# Designing a minibinder for a Nitrososphaerota creatininase family protein

The target is a creatininase family protein from Nitrososphaerota, possibly a single domain of it: MSIYNLGNDEIKNNKRRIIIPVGSLEQHGPHLPITTDSIIAEYLANQISKKISSYVLPVIPYGVSFEHKPFFNISLSNDLLSDLLTQICISLGENGFNYVIILNGHHGNMGVLQYVPQKVRHFNEKLSVFGINYWQLIEREFDHAGYVETSLMLAIKPNLVHMDKAKKGYVDDKKLHSTYSIFMNKPSSFKITKNGIWGDPTKATKQEGEKIISVTLKNLLRSIKELDELSDL

The starting design is a minibinder of 76 residues: MTFREFYERLAARYPEDARAYAAFLERYLREHGLTPASLGFREQDRFFLAFRRAFPEGRFQPFIQLLLQLIEEASR

Modelled complex:
């Protein structure tokens, strides 16, 4: 249940789990909105909340998007996003929640999200915090404004997808494949694509997006049930 | 955390799964020329995709959470 429209007396401050959807504000090629990551994370969080007993926070629509320079991006620093999420989790604990899932829609946030649970534990050992990157549940390779994301957006918000502007992007990841942190002095990974696209959106369909959503929600439900077992420890 | 300690922690909670999961991780890292310290975010995505395909009925989240600890400790 999204809390977006609830009054104070409608929010029960008990042992319910709560989901924080996190996105970004960054370029997604000429055919997808800059809000793509936020739209997908919020959609999946709201859909899964219909299948389980959970509250959902309003989506956090900013992330760490420095890899998109010089394309449009509004980027928080890693430190700022880390502190923001940590303080939100601490506040949720003070409101009687003891189980938080951060549902991440943006790859650039991964570094922050790996360590937020440990930072929260420093302040509250009774509060369970877990990060889930939704694309790790889709059972296919992830992209950027390519086949996968475009198919998802065709299923979720078709009116925001401009397939007539969709173009094949960069499909050889050897040059961008790196074990180095994005904090090293390395070229922006999306500059090399020339059009901001990592993948090929031209064959994306709504029907494929619906299939990906179905698989992702099944795997997300299973992941949450597994995390329920971990949170009881 | 060493790879042996990773196996032991996994086995303590999931004794029936630990051998298969640890063997898969070790083989995957060897076949791709990776170590826990060199398993960057893109490599993590590919690893988790491969893991889910290899163990469609496996305990994904307990394994993921412990693997992230291994990566963190290996990364300093």
């Amino acid at each position: 249940m999204s809390i977006y429209n609830l009054g104070n007396d409608e929010i029960k401050n008990n042992k319910r789990r709560i989901i924080i959807p996190v996105g970004s504000l960054e370029q997604h090629g000429p055919h997808l909105p800059i809000t793509t990551d936020s739209i997908i994370a919020e959609y999946l969080a709201n859909q899964i909340s219909k299948k389980i007993s959970s509250y959902v926070l309003p989506v956090i629509p900013y992330g760490v998007s420095f890899e998109h320079k010089p394309f449009f991006n509004i980027s928080l620093s890693n430190d700022l996003l880390s502190d923001l999420l940590t303080q939100i989790c601490i506040s949720l604990g003070e409101n009687g929640f003891n189980y938080v899932i951060i549902l991440n829609g943006h790859h650039g946030n991964m570094g922050v999200l790996q360590y937020v649970p440990q930072k929260v534990r420093h302040f509250n050992e009774k509060l369970s915090v877990f990060g889930i990157n939704y694309w790790q549940l889709i059972e296919r390779e992830f992209d950027h404004a390519g086949y996968v994301e475009t198919s998802l957006m065709l299923a979720i918000k078709p009116n925001l997808v401009h397939m007539d502007k969709a173009k094949k992007g960069y499909v050889d990841d050897k040059k961008l494949h790196s074990t180095y942190s994005i904090f090293m002095n390395k070229p922006s990974s999306f500059k090399i694509t020339k059009n901001g696209i990592w993948g090929d959106p031209t064959k994306a369909t709504k029907q494929e997006g619906e299939k990906i959503i179905s698989v992702t929600l099944k795997n997300l439900l299973r992941s949450i049930k597994e995390l329920d077992e971990l949170s009881d420890l | 955390m060493t790879f042996r300690e990773f196996y032991e922690r996994l086995a303590a909670r999931y004794p029936e799964d630990a051998r298969a999961y640890a063997a898969f991780l070790e083989r995957y890292l060897r076949e791709h020329g990776l170590t826990p310290a060199s398993l960057g975010f893109r490599e993590q995505d590919r690893f988790f995709l491969a893991f889910r395909r290899a163990f469609p009925e496996g305990r994904f989240q307990p394994f993921i959470q412990l693997l992230l600890q291994l990566i963190e400790e290996a990364s300093r």

The site is largely helical. Binder helix 3 lies against target H107, M110, H177 and the stretch from W135 to E141, while the following loop and the start of helix 4 meet the target helix running from N219 to L230. Residues numbered above 100 belong to the target, and the rest to the binder. Each step is compared with the parent sequence, the best design up to that point. All structures and outcomes here come from computational prediction and assessment of the interface, not from measurement.

1. Q61Y gives a poorer predicted binder. In the parent, Q61 of helix 4 hydrogen-bonds to target S223, rests against S223, E226 and L227, and reaches E226 through a backbone hydrogen bond. The variant has no reliable pose. A rigid aromatic ring may not fit where a slender amide does.

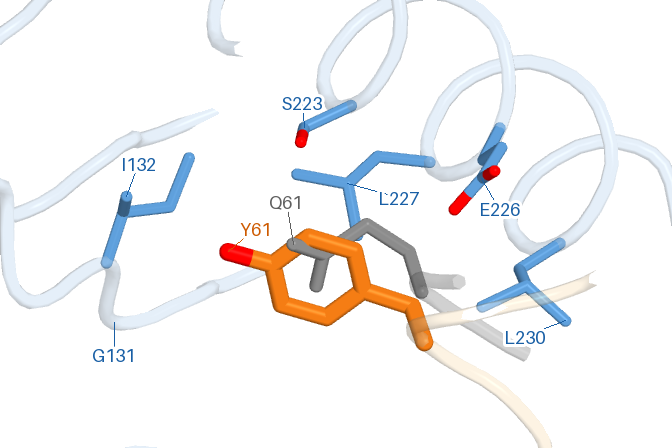
Q61Y near target S223, E226 and L227, with the old side chain in gray, the new in orange and target residues in blue. These views use one predicted model apiece and draw its polar contacts as dashes; the text counts only contacts that most of the models share.

2. G40N, F41W, E43Q and F60M together leave predicted binding about the same, so the parent stays. W41 trades contact with target M110 and G111 for H107. Q43 loses the hydrogen bond to H177, which N40 only grazes, and M60 keeps the backbone bond to E226 but leaves L137. Elsewhere, binder Y14 gains a hydrogen bond to E229 and R52 a salt bridge to E139, while contacts with N219 and R222 are lost. The gains and losses seem to cancel.

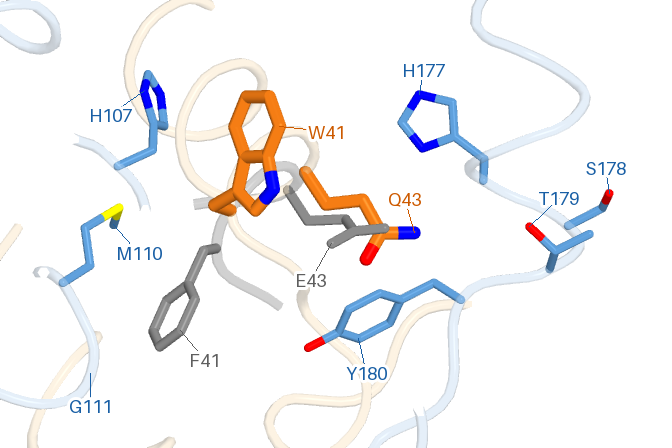
F41W and E43Q with target H107, M110, G111 and H177.

3. E57P is predicted to impair binding severely. E57 lies in the loop before helix 4 and makes a backbone hydrogen bond with target R222. The variant cannot be placed with confidence. Proline restricts the backbone and may distort this loop, and it also removes a negative charge beside the arginine.

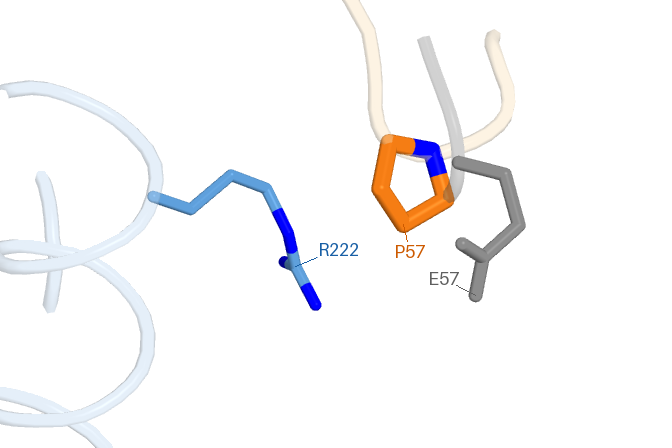
E57P beside target R222.

4. With S38L, D45I, R52Y and E57Y, the design is a far poorer predicted binder. Its pose is uncertain, but isoleucine cannot reproduce the side-chain hydrogen bonds available to D45, which bonds to target H107, W135 and Q136. R52 had lain against E139 and N219, E57 had bonded to R222, and S38 had no steady contact. The loss of D45 is a plausible cause, though it is not tested alone.

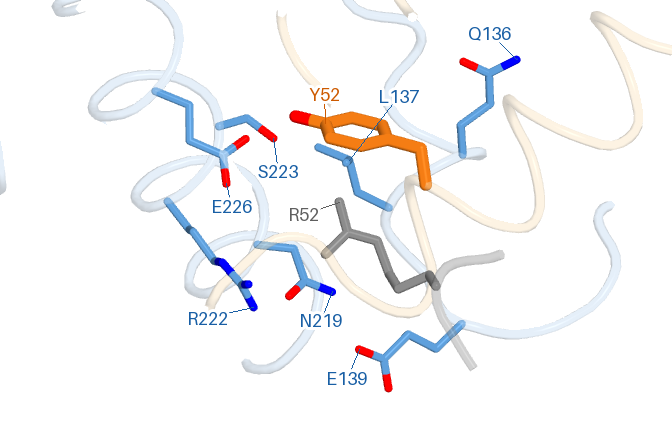
R52Y, laid onto the parent's pose, near target E139, N219 and R222.

5. R13Q, F41I, D45S and R52L greatly impair predicted binding. No trustworthy complex emerges. In the parent, R13 touches target L233 and F41 covers M110 and G111. Serine is shorter than D45 and uncharged, so it may miss that residue's three partners. Leucine removes the positive charge of R52 near R222, but any relief of repulsion fails to rescue the combination.

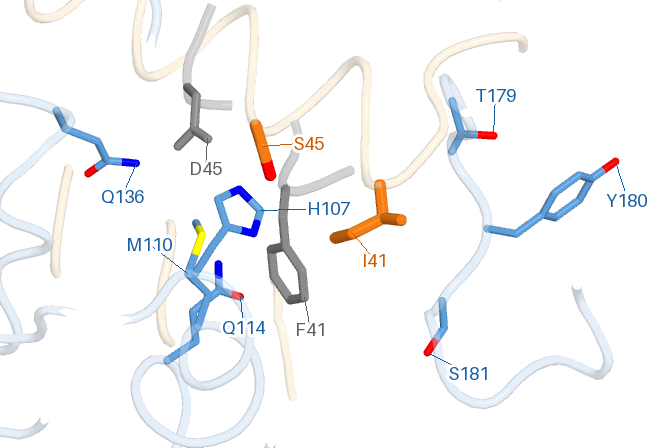
D45S and F41I, laid onto the parent's pose, with target H107, M110 and Q136.

6. D45E with R53K makes a poorer predicted binder. Both substitutions preserve charge, yet the pose becomes unreliable. R53 only brushes target E139 and R140, so suspicion falls on position 45, where an extra methylene could push the carboxylate out of register with its partners.

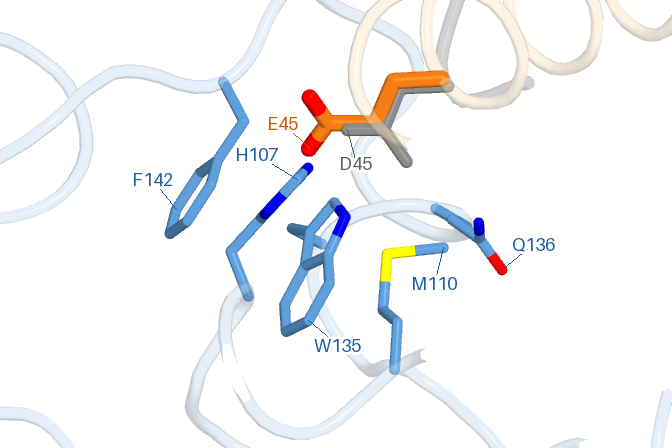
D45E among target H107, W135 and Q136.

7. Combining R13E, R53V, G58R and Q61S is predicted to impair binding sharply. The model does not settle on a placement. G58 makes a backbone hydrogen bond with target R222, and arginine here would bring bulk and like charge. Serine probably cannot span the surface that Q61 covers. The parent's R13 and R53 contacts are more modest, but the four effects cannot be separated.

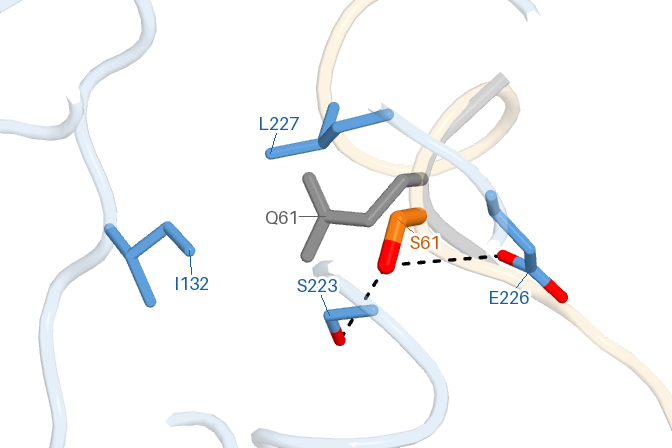
Q61S with target S223, E226 and L227.

8. R42E, E43Q, L49Q and L68R yield a much poorer predicted binder. The parent sets R42 against target W198, E43 against H177 and L49 across E139, R140 and E141, while L68 grazes Q114. With no dependable new pose, the cause is open. Leucine can cover the aliphatic stems of charged side chains, which glutamine may do less well.

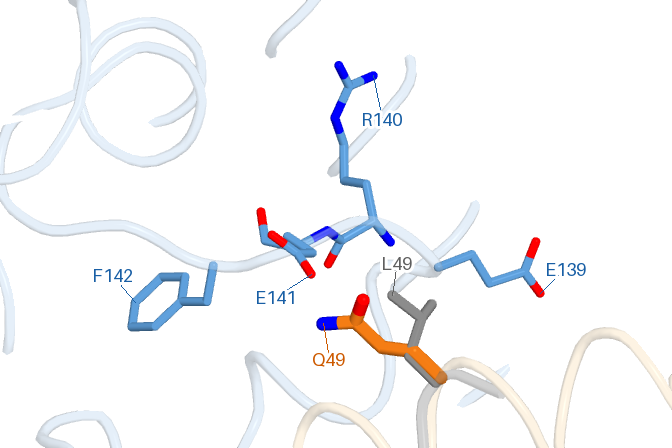
L49Q, laid onto the parent's pose, beside target E139, R140 and E141.

9. S38D alone impairs predicted binding. S38 sits in the loop before helix 3 with no steady target contact, and the variant's pose is doubtful, so the contacts do not explain the result.

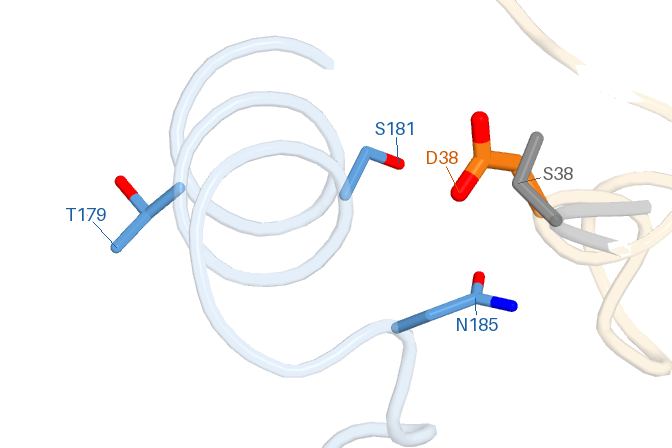
S38D near target T179, S181 and N185.

10. After R42L and D45V, the design is a far poorer predicted binder. Two charged helix 3 residues, one against target W198 and the other bonded to H107, W135 and Q136, become hydrophobic, and no convincing pose remains. Valine may leave those polar partners unsatisfied, and it is also a weak helix former.

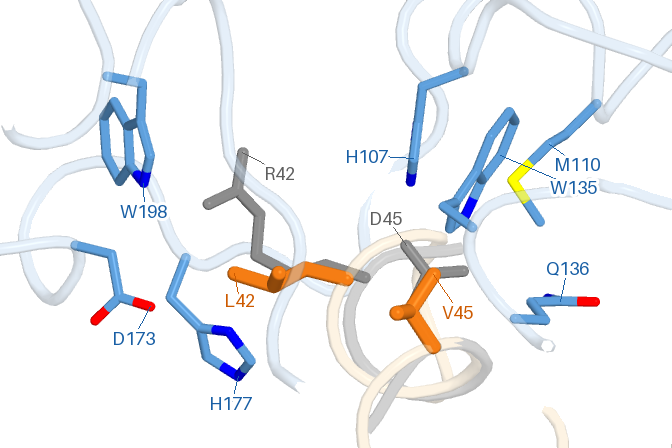
D45V and R42L, laid onto the parent's pose, with target H107, W135, Q136 and W198.

11. R59H is predicted to improve binding, and it enters the parent sequence. This loop position gives up a salt bridge with target E229 for a glancing contact with E226. Elsewhere, binder R42 gains contact with Y180 and R13 leaves L233. These changes do not readily explain the gain, but they show that a salt bridge can be dispensable.

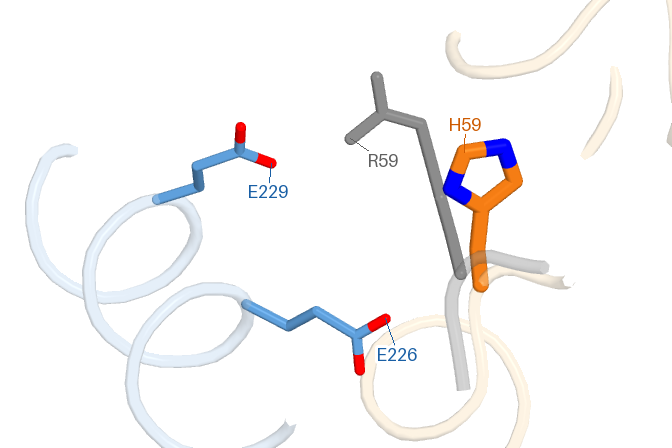
R59H with target E226 and E229.

12. F41Q, E57A, P62L and L68Q produce a poorer predicted binder. Q41 keeps target M110 and exchanges G111 for H107, Q68 loosens its contact with Q114, and L62 reaches L230 and makes a backbone bond to E226. A57 loses both the backbone bond and the salt bridge that E57 makes to R222 in this parent, and the neighbouring G58 loses its bond too. The weakened hold on R222 is a likely contributor.

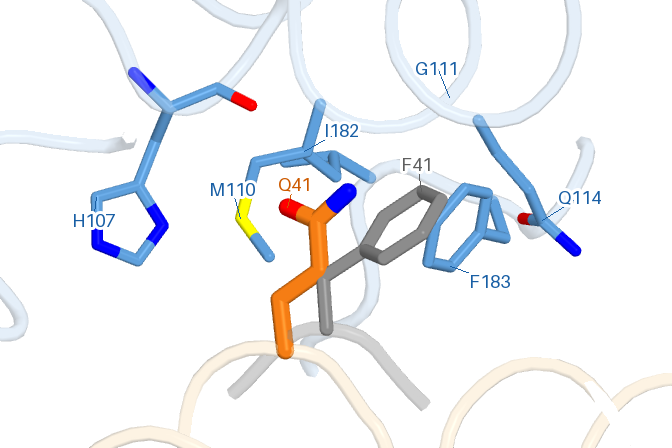
F41Q with target H107, M110 and G111.

13. L49T and R52K are predicted to impair binding greatly. In the parent, L49 lies on target E139 and R140, and R52 on E139 and N219. The variant has no credible pose. Threonine offers less nonpolar reach and lysine lacks the broad guanidinium group, so either could weaken this face of helix 3.

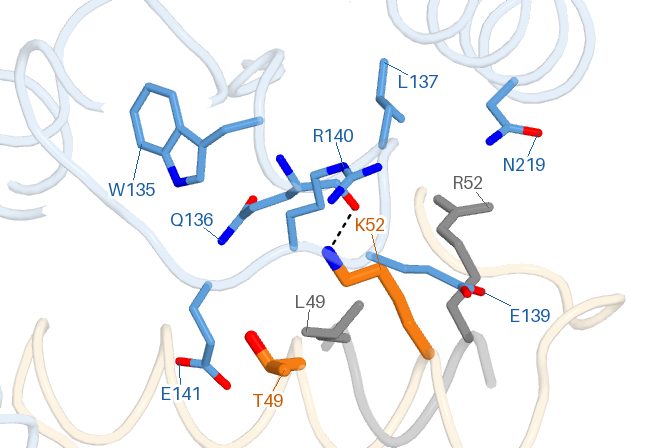
R52K and L49T near target E139, R140 and N219.

14. R42W, F48I, P62L and Q65F make a better predicted binder, and all are carried forward. W42 lies against target H107 and H177, where R42 had touched Y180. F65 keeps the contact of Q65 with F130 and adds L227 and L230, a hydrophobic patch well suited to a phenyl ring. I48 stays on Q136, L62 only skims L230 where proline had met E226, and binder L10 and R13 gain contacts near the target's C terminus. The new aromatic packing may account for the gain, though no substitution is isolated.

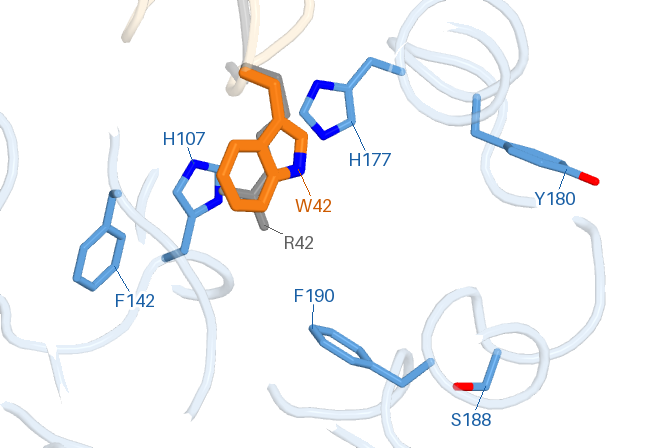
R42W with target H107, H177 and Y180.

15. S75R results in a poorer predicted binder. S75, late in helix 4, grazes target Y115, and arginine finds no steady partner. Binder L10 and R13 lose their contacts with E229, D232 and L233, while E57 and L62 gain some. The link between these distant shifts and the substitution is unclear.

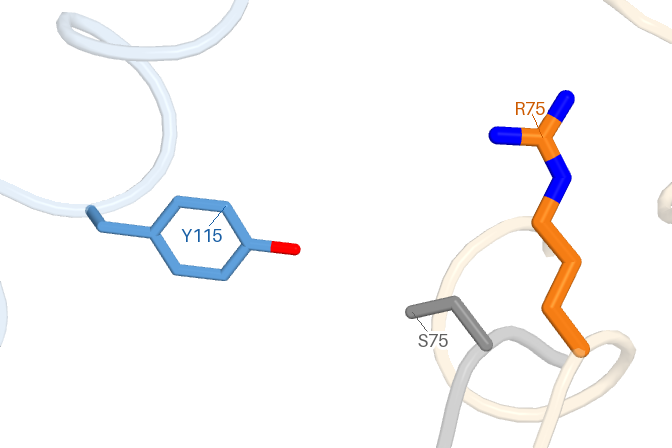
S75R near target Y115.

16. F3Y and F6A improve predicted binding, and both are kept. Neither helix 1 phenylalanine had a steady target contact. Y3 now rests on target Q114 and hydrogen-bonds to its backbone, as an added hydroxyl allows. A6 hardly touches L230, but binder M1, R9 and L10 all gather on that leucine, while the contacts with D232 and L233 are lost. Removing the ring at position 6 may let helix 1 approach more closely.

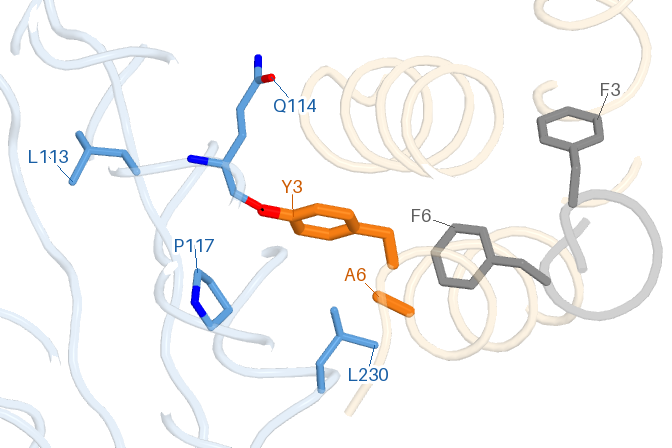
F3Y and F6A, with the old binder laid onto the new pose, near target Q114 and L230.

The best design carries F3Y, F6A, R42W, F48I, R59H, P62L and Q65F. It is a far better predicted binder than the start, and its interface is modelled with confidence: MTYREAYERLAARYPEDARAYAAFLERYLREHGLTPASLGFWEQDRFILAFRRAFPEGHFQLFIFLLLQLIEEASR

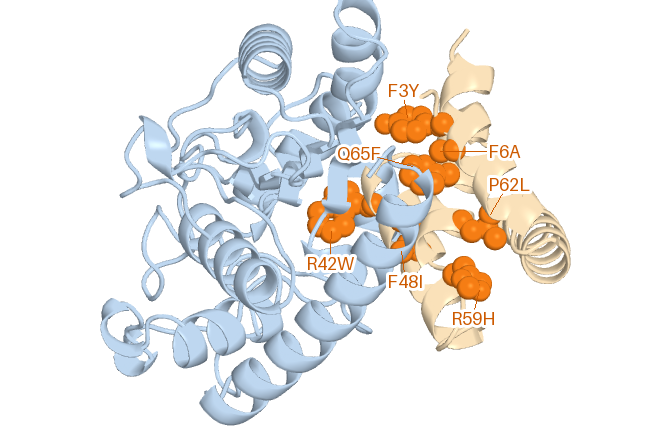
The final complex, with the target in pale blue, the binder in pale orange and side chains that differ from the start as orange spheres.

The predictions favor a polar core held much as it began. Binder D45 supplies a short carboxylate to target H107, W135 and Q136, and Q61 a slender amide to the surface around S223. E57 and G58 present their backbone to R222, with E57 adding a salt bridge. L49 provides nonpolar cover for E139 to E141, and the long R52 reaches Q136, L137 and N219.

Around this core, the predictions favor aromatic side chains: W42 at the two histidines, F65 on F130, L227 and L230, and Y3 at Q114, with a small residue at position 6 and histidine over arginine at 59. They disfavor proline at 57, tyrosine at 61, aspartate at 38 and arginine at 75. Every variant that replaces D45, L49 or R52 also fares worse, although each includes other substitutions.